Side-chain substitutions in a minibinder against an SCP2 domain protein

Target, an SCP2 domain-containing protein from Actinomycetes: MTERFEAGSEQWMSALREVVEETLKGVDVTGVQVAFYEEYLNPPAHLLAHGETTLTWHVEIGEKAVAIGPGRVADPTFWIEADYEGVLRLVRALSTDPALPEIVRDLETKGRLRSFGDRSKLPPRIAAALVTMHDEIAKRTK

Starting binder, 65 residues: MTVLEEFEELFAEAREILGEDPEFRELRERVMRIYFAARIAPGYSEEAKEEIRAVLEEYARKAGR

The two are predicted to dock like this:
Amino acid sequence: MTERFEAGSEQWMSALREVVEETLKGVDVTGVQVAFYEEYLNPPAHLLAHGETTLTWHVEIGEKAVAIGPGRVADPTFWIEADYEGVLRLVRALSTDPALPEIVRDLETKGRLRSFGDRSKLPPRIAAALVTMHDEIAKRTK
Amino acid sequence: MTVLEEFEELFAEAREILGEDPEFRELRERVMRIYFAARIAPGYSEEAKEEIRAVLEEYARKAGR
Repeated sequence: MTERFEAGSEQWMSALREVVEETLKGVDVTGVQVAFYEEYLNPPAHLLAHGETTLTWHVEIGEKAVAIGPGRVADPTFWIEADYEGVLRLVRALSTDPALPEIVRDLETKGRLRSFGDRSKLPPRIAAALVTMHDEIAKRTK
Repeated sequence: MTVLEEFEELFAEAREILGEDPEFRELRERVMRIYFAARIAPGYSEEAKEEIRAVLEEYARKAGR
């Protein structure tokens, strides 16, 4: 049974790193250059780094390395901006949850989840990996 | 109509066909995972339509169609 952590906590970020690294071990990254970040607005103050007002993390996927870290990435393929409290239901939901389309639509309609950039260039194998990563981190999220 | 819009129509149809019968839970879960992938990568939408059709063909065989 995997322990669960508060979304955005240091322990959660460590879990996210493990999930990304483990998931991509089985994925062909030849020719892949993808970078994205997620920025959560209005998180609890204890989750904020000194001087920051948002909780932001990024992933970079390329042939030579995978990197995960705090903050934005400078030239993202895509990025997501979301209200922390509003997005928790999505962060916790498995991709198989029948409520997922309604959760996403509700958040988007209310402006609590916004997507930017161009995801049309993501290779299908990377899109599938991102679904796996989502599910694995959902299992580790309080 | 865009490829993503065509996919979303097929996705909605598949959800209706598969219903909520416990026997076909695995097929419903596959459809949901395909949906999520297509939302992450709209360029995947054409392949996602083919995957949905494959799920529906499997459903038809198991349901006696």

The site on the target includes two helical stretches, L100 to E108 and P124 to T132, and the loop segments S95 to P98 and R119 to P123. The binder meets it mainly with helix 2, helped by helices 1 and 3. The structures are computed, and every effect on binding is a prediction drawn from the modelled interface, not a measurement. Each step is compared with the reference, the best design up to that point.

1. M32Q seemingly leaves predicted affinity the same. Binder M32, in helix 2, lies against target T96, P98 and P101. Glutamine keeps those contacts and adds a hydrogen bond to the D97 backbone. The bond may only repay the cost of taking an amide out of water. The starting design remains the reference.

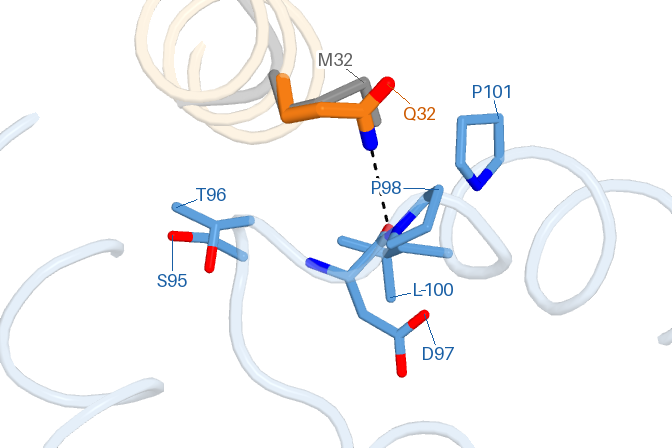
M32Q beside target T96, D97, P98 and P101, with the old side chain gray, the new one orange and target residues blue. In every panel, a dashed line is a polar contact in that particular model; the description keeps to bonds found in a majority of the models.

2. With R33S, binding is expected to stay level. Binder R33, in helix 2, hydrogen-bonds to target S95, touches T96 and forms a salt bridge with D135, whereas serine only grazes S95 and V131. The pose shifts, and binder I40 loses its hold on R119, L130 and V131. The contacts don't explain why this costs so little. Serine is not kept.

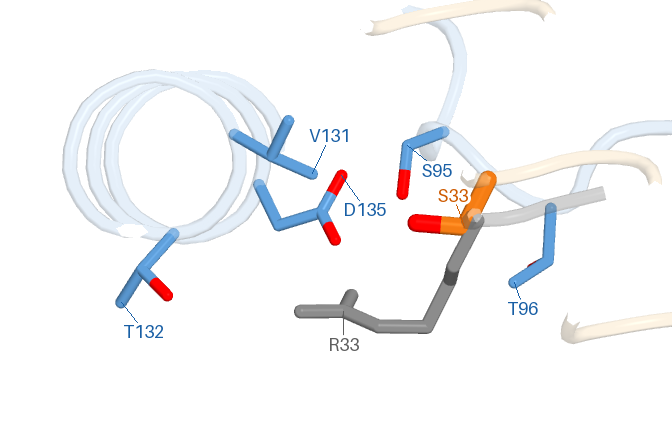
R33S with target S95, T96, V131 and D135.

3. Note on M32W: predicted binding goes down. The complex cannot be modelled reliably, so there are no new contacts to read. An indole may be too bulky for the spot methionine occupies by target T96, P98 and P101. M32 stays.

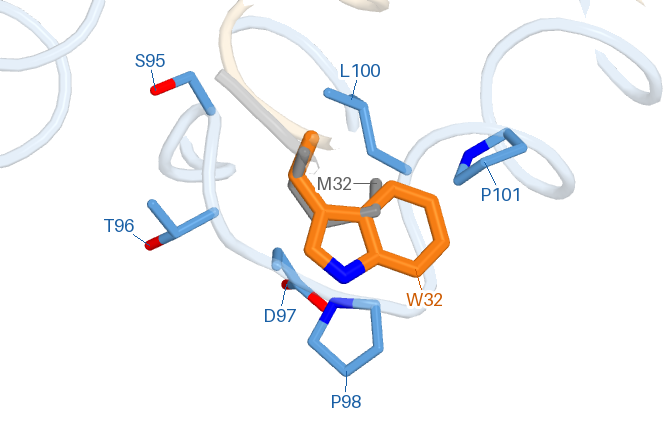
M32W near target T96, P98 and P101.

4. M32T appears to raise predicted affinity. Threonine keeps target T96 and P101 but gives up P98, while binder R33 gains a backbone-to-backbone hydrogen bond with S95 and a contact with V131. The shorter side chain may let helix 2 settle against the target loop. This variant becomes the reference.

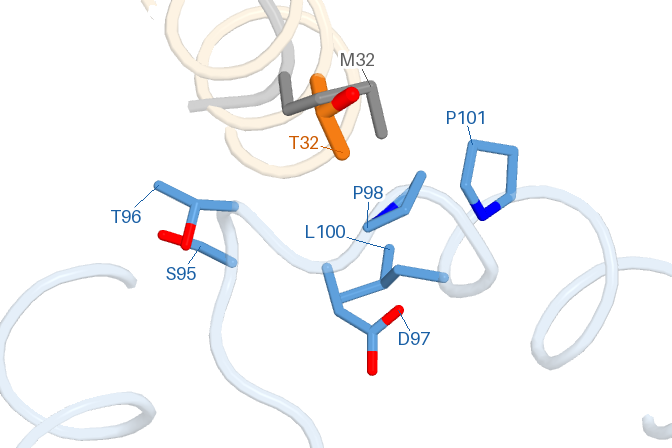
M32T with target S95, T96, P98 and P101.

5. Once A12K is made, binding is expected to hold steady. Neither alanine nor lysine at this helix 1 position makes lasting contact with the target, which fits the neutral result. The reference keeps A12.

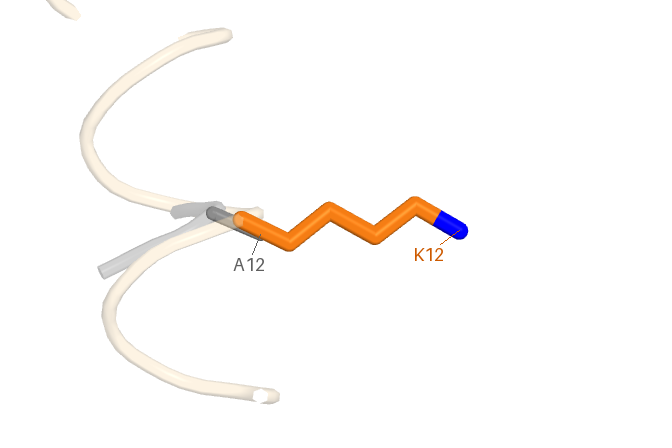
A12K, with no target residue near enough to be shown.

6. Note on A37I: predicted binding goes up. Binder A37, in helix 2, only brushes target A127 and V131. Isoleucine rests against both and reaches A128, while binder I40 trades V131 for A127. Alanines leave a shallow nonpolar patch on the target helix, which the larger side chain probably covers better. I37 joins T32 in the reference.

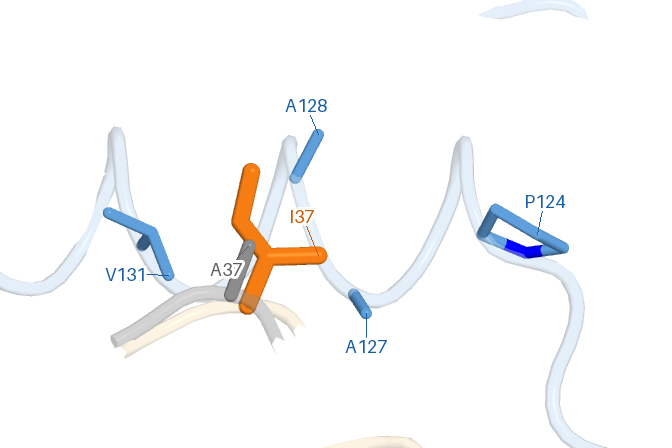
A37I facing target A127, A128 and V131.

7. T2D/T32N/R39L seems far weaker in predicted affinity. Binder position 2 stays clear of the target. N32 hydrogen-bonds to the T96 backbone but loses P101. In helix 2, L39 touches V104 but gives up arginine's salt bridge to E108. Binder Y35 also leaves L100, and I40 leaves A127. The lost charge pair is a plausible cause, though these substitutions cannot be separated. All are dropped.

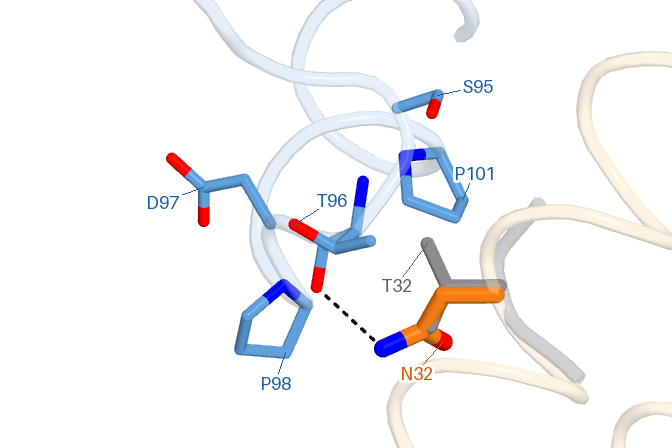
T32N, one of this step's substitutions, with target T96 and P101.

8. With R39K, binding is expected to stay about where it is. Lysine preserves the salt bridge to target E108 and also lies against V104. Either long, positive side chain apparently serves, and the reference retains R39.

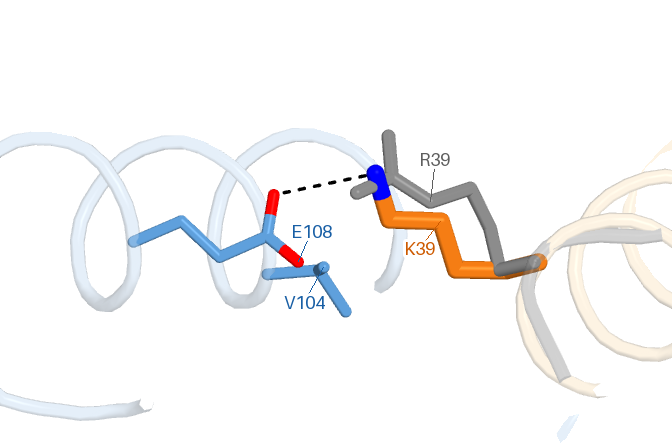
R39K with target V104 and E108.

9. Note on T32Q: predicted binding drops sharply. Glutamine keeps target T96 and P101 and again bonds to the D97 backbone. Elsewhere, binder R33 loses a hydrogen bond to T132, I37 loses A128 and I40 loses A127, while R33 gains T96, R39 gains V104 and P42 gains S115. In this background, the longer residue may draw helix 2 away from the target's A127 to T132 stretch. T32 stays.

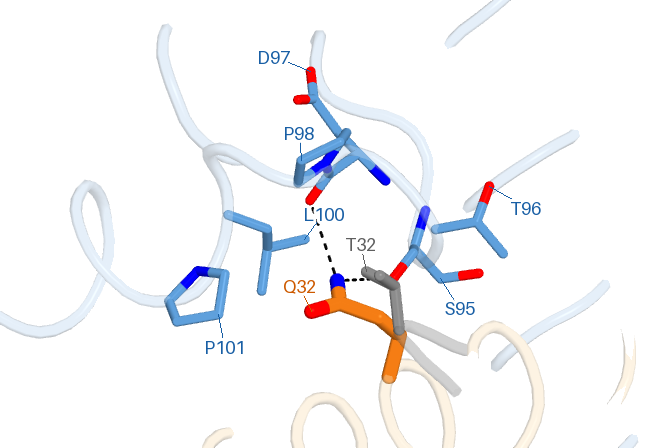
T32Q beside target T96, D97 and P101.

10. F11R/F36Q/R39M comes out far lower in predicted affinity, and no dependable binding geometry emerges. In the reference, binder F11 in helix 1 covers target P101, F36 in helix 2 sits among S95, L100, V131 and H134, and R39 pairs with E108. The variant makes both aromatic positions polar and removes the charge at 39. Any of these could matter, and none is kept.

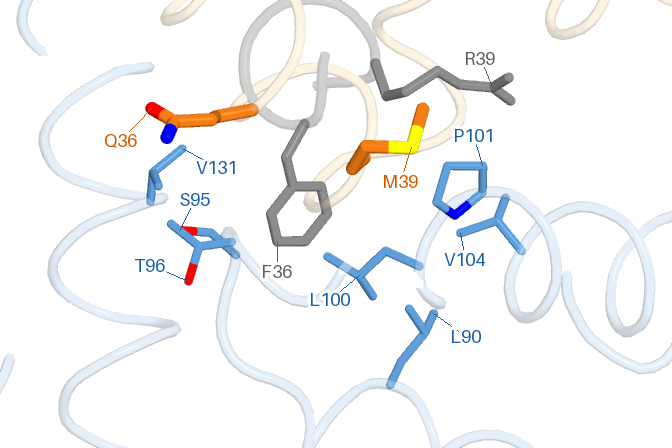
F36Q and R39M with target S95, L100, V104 and V131.

11. Once R39N is made, binding is expected to fall steeply. Asparagine is short and neutral, and the salt bridge to target E108 disappears. A new backbone hydrogen bond to R119 appears, but binder Y35 loses L100 and I37 loses A127. Set beside R39K, this suggests that position 39 needs reach and positive charge. R39 stays.

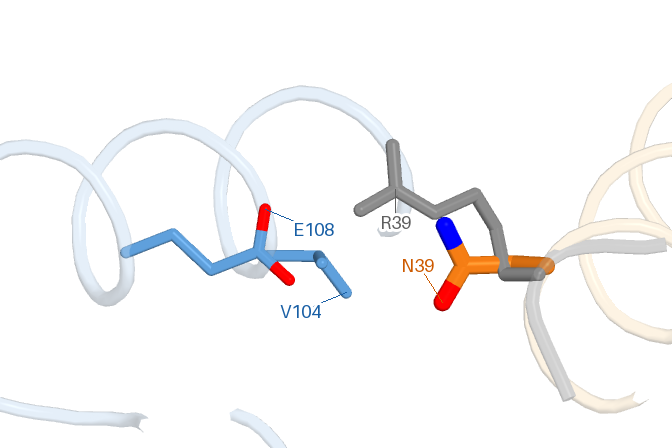
R39N with target V104 and E108.

12. Note on F36I: predicted binding stays put. Phenylalanine spans target S95, L100, V131 and H134, while isoleucine touches L100 and P101, and binder Y35 comes off L100. An aliphatic group apparently does about as well as a ring here. The reference keeps F36.

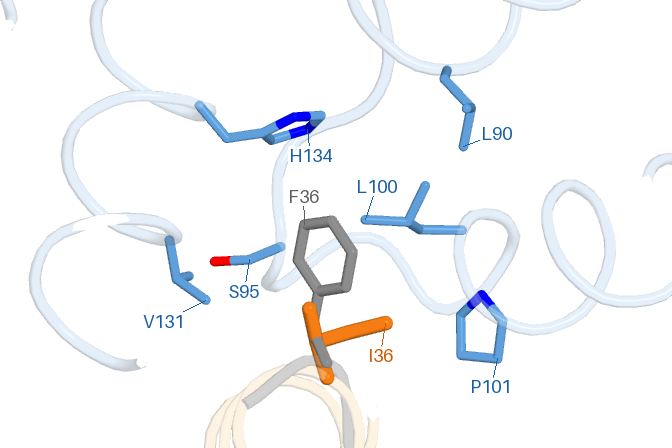
F36I among target S95, L100, P101, V131 and H134.

13. R33Q/A41L/P42I seemingly has much lower predicted affinity. Q33 moves from arginine's partners, target V131 and T132, to S95 and T96. In the binder loop, L41 exchanges L122 for L130 and V131. At the start of helix 3, I42 adds L122 and a backbone hydrogen bond to R119. Binder Y35 and I40 gain V104, and I40 also gains L90, but T32 loses P101 and I37 loses A127 and A128. The gains may come at the price of how helix 2 sits, though no single substitution can be blamed. The variant is discarded.

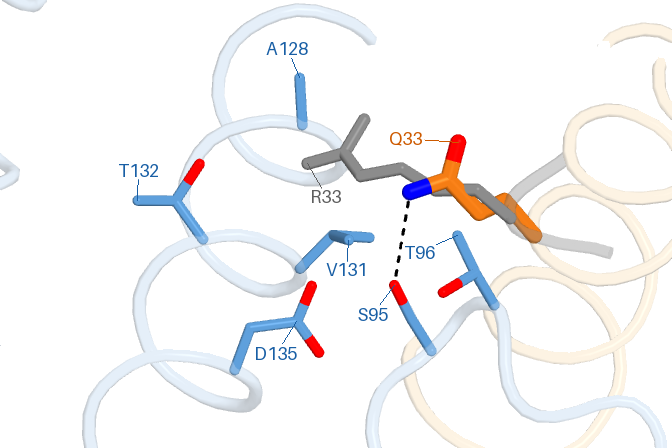
The R33Q substitution with target S95, T96, V131 and T132.

14. With T32Y, binding is expected to decrease. Tyrosine keeps target T96 and P101 and adds P98, but binder Y35 loses L100. Together with the tryptophan result, this suggests that a large ring fits poorly beside the loop. T32 is retained.

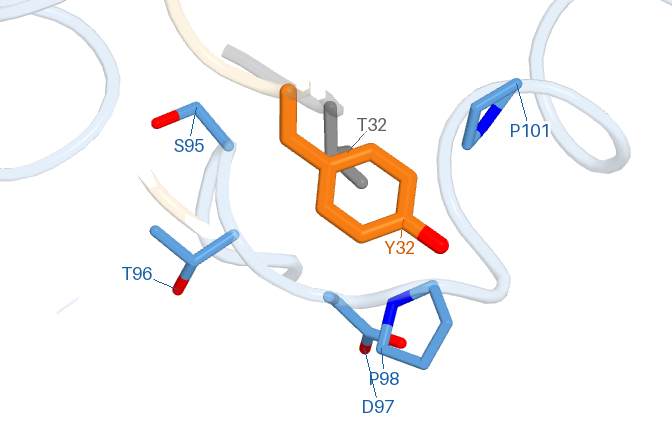
T32Y against target T96, P98 and P101.

15. Note on A12K/T32Q/R39K: predicted binding goes up. Q32 leaves target T96, keeps P101 and hydrogen-bonds to the backbones of S95 and D97. K39 holds E108 and adds a backbone hydrogen bond to R119. K12 comes near the like-charged R105, normally unfavorable. Binder F36 gains P101 and I37 gains P124, while R33 and F36 lose V131 and Y35 loses L100. Singly, the lysines are predicted to be neutral and T32Q strongly harmful, so the gain belongs to the combination, perhaps through a subtly different seating of helix 2. All three enter the reference.

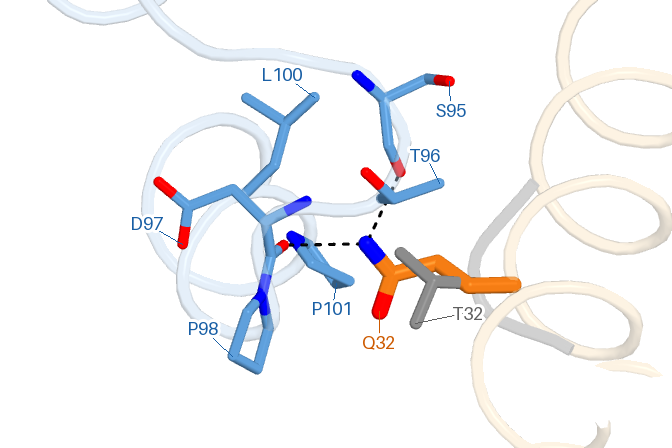
The T32Q substitution with target S95, D97 and P101.

16. Q32F/I34K/I37A looks far weaker in predicted affinity, and the binder cannot be placed with confidence. Phenylalanine lacks the amide that bonds to target S95 and D97, and alanine removes the bulk that covers P124 and A128. Binder I34, in helix 2, has no stable target contact to lose, though lysine there could affect the fold. The causes cannot be separated, and the reference stands.

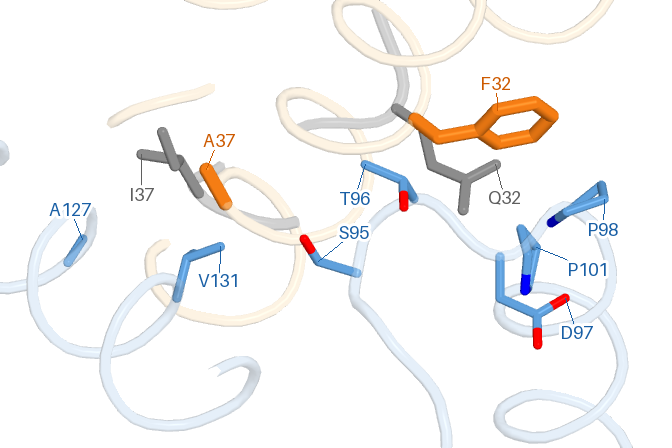
Q32F and I37A with target S95, D97, P101, A127 and V131.

17. Once E29Y/Q32H/I40G is considered, binding is expected to decrease greatly. In helix 2, Y29 touches target T96 just as glutamate does. H32 keeps the S95 backbone bond and P101 and adds T96 and P98, but loses the D97 bond. G40 gives up isoleucine's contact with L130 and its backbone bond to R119, and only skims R119, L122 and A127. Glycine removes nonpolar surface and tends to loosen helices, making it a likely but unisolated contributor. The reference is unchanged.

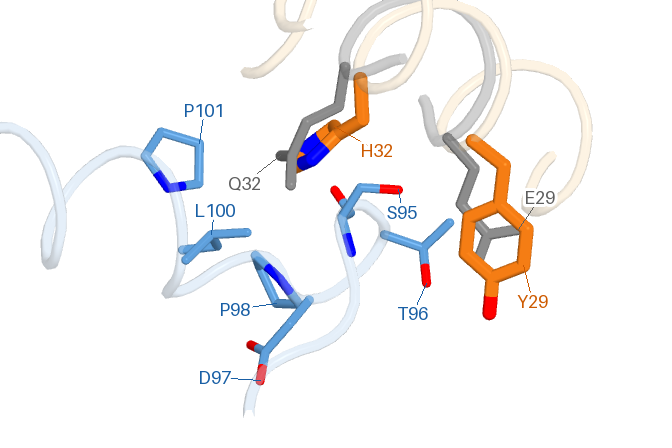
Q32H and E29Y with target S95, T96, D97, P98 and P101.

The best design overall comes from step 15. It carries A12K/M32Q/A37I/R39K relative to the start, is predicted to bind far better, and has a confidently modelled interface.

Final binder: MTVLEEFEELFKEAREILGEDPEFRELRERVQRIYFIAKIAPGYSEEAKEEIRAVLEEYARKAGR

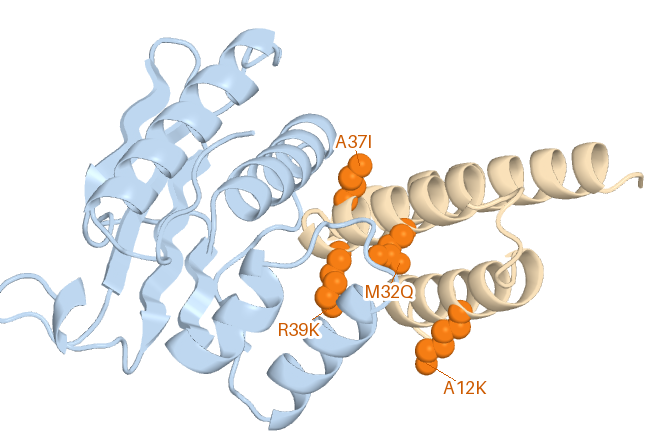
The final complex, with the target pale blue, the binder pale orange and the side chains that differ from the start as orange spheres.

The predictions favor a binder that lays helix 2 across the site with nonpolar cover on both target helices. Isoleucine does better than alanine at binder 37, facing the P124 to A128 stretch. Position 36 accepts phenylalanine or isoleucine against L100. In the final model, binder I40 covers A127 and L130, F11 and Y35 meet P101, and R15 pairs with E102, although none of these is varied alone.

At binder 39, the predictions favor arginine or lysine reaching target E108. Every variant without that charge fares much worse, with asparagine the only one tested singly. At 32, beside the S95 to P98 loop, they favor threonine, or glutamine bonding to the loop backbone when K12 and K39 accompany it. Position 33 tolerates serine in the starting background. The choices to avoid are large aromatics at 32, a neutral residue at 39 and, less certainly, the removal of nonpolar side chains at 11, 36 and 40.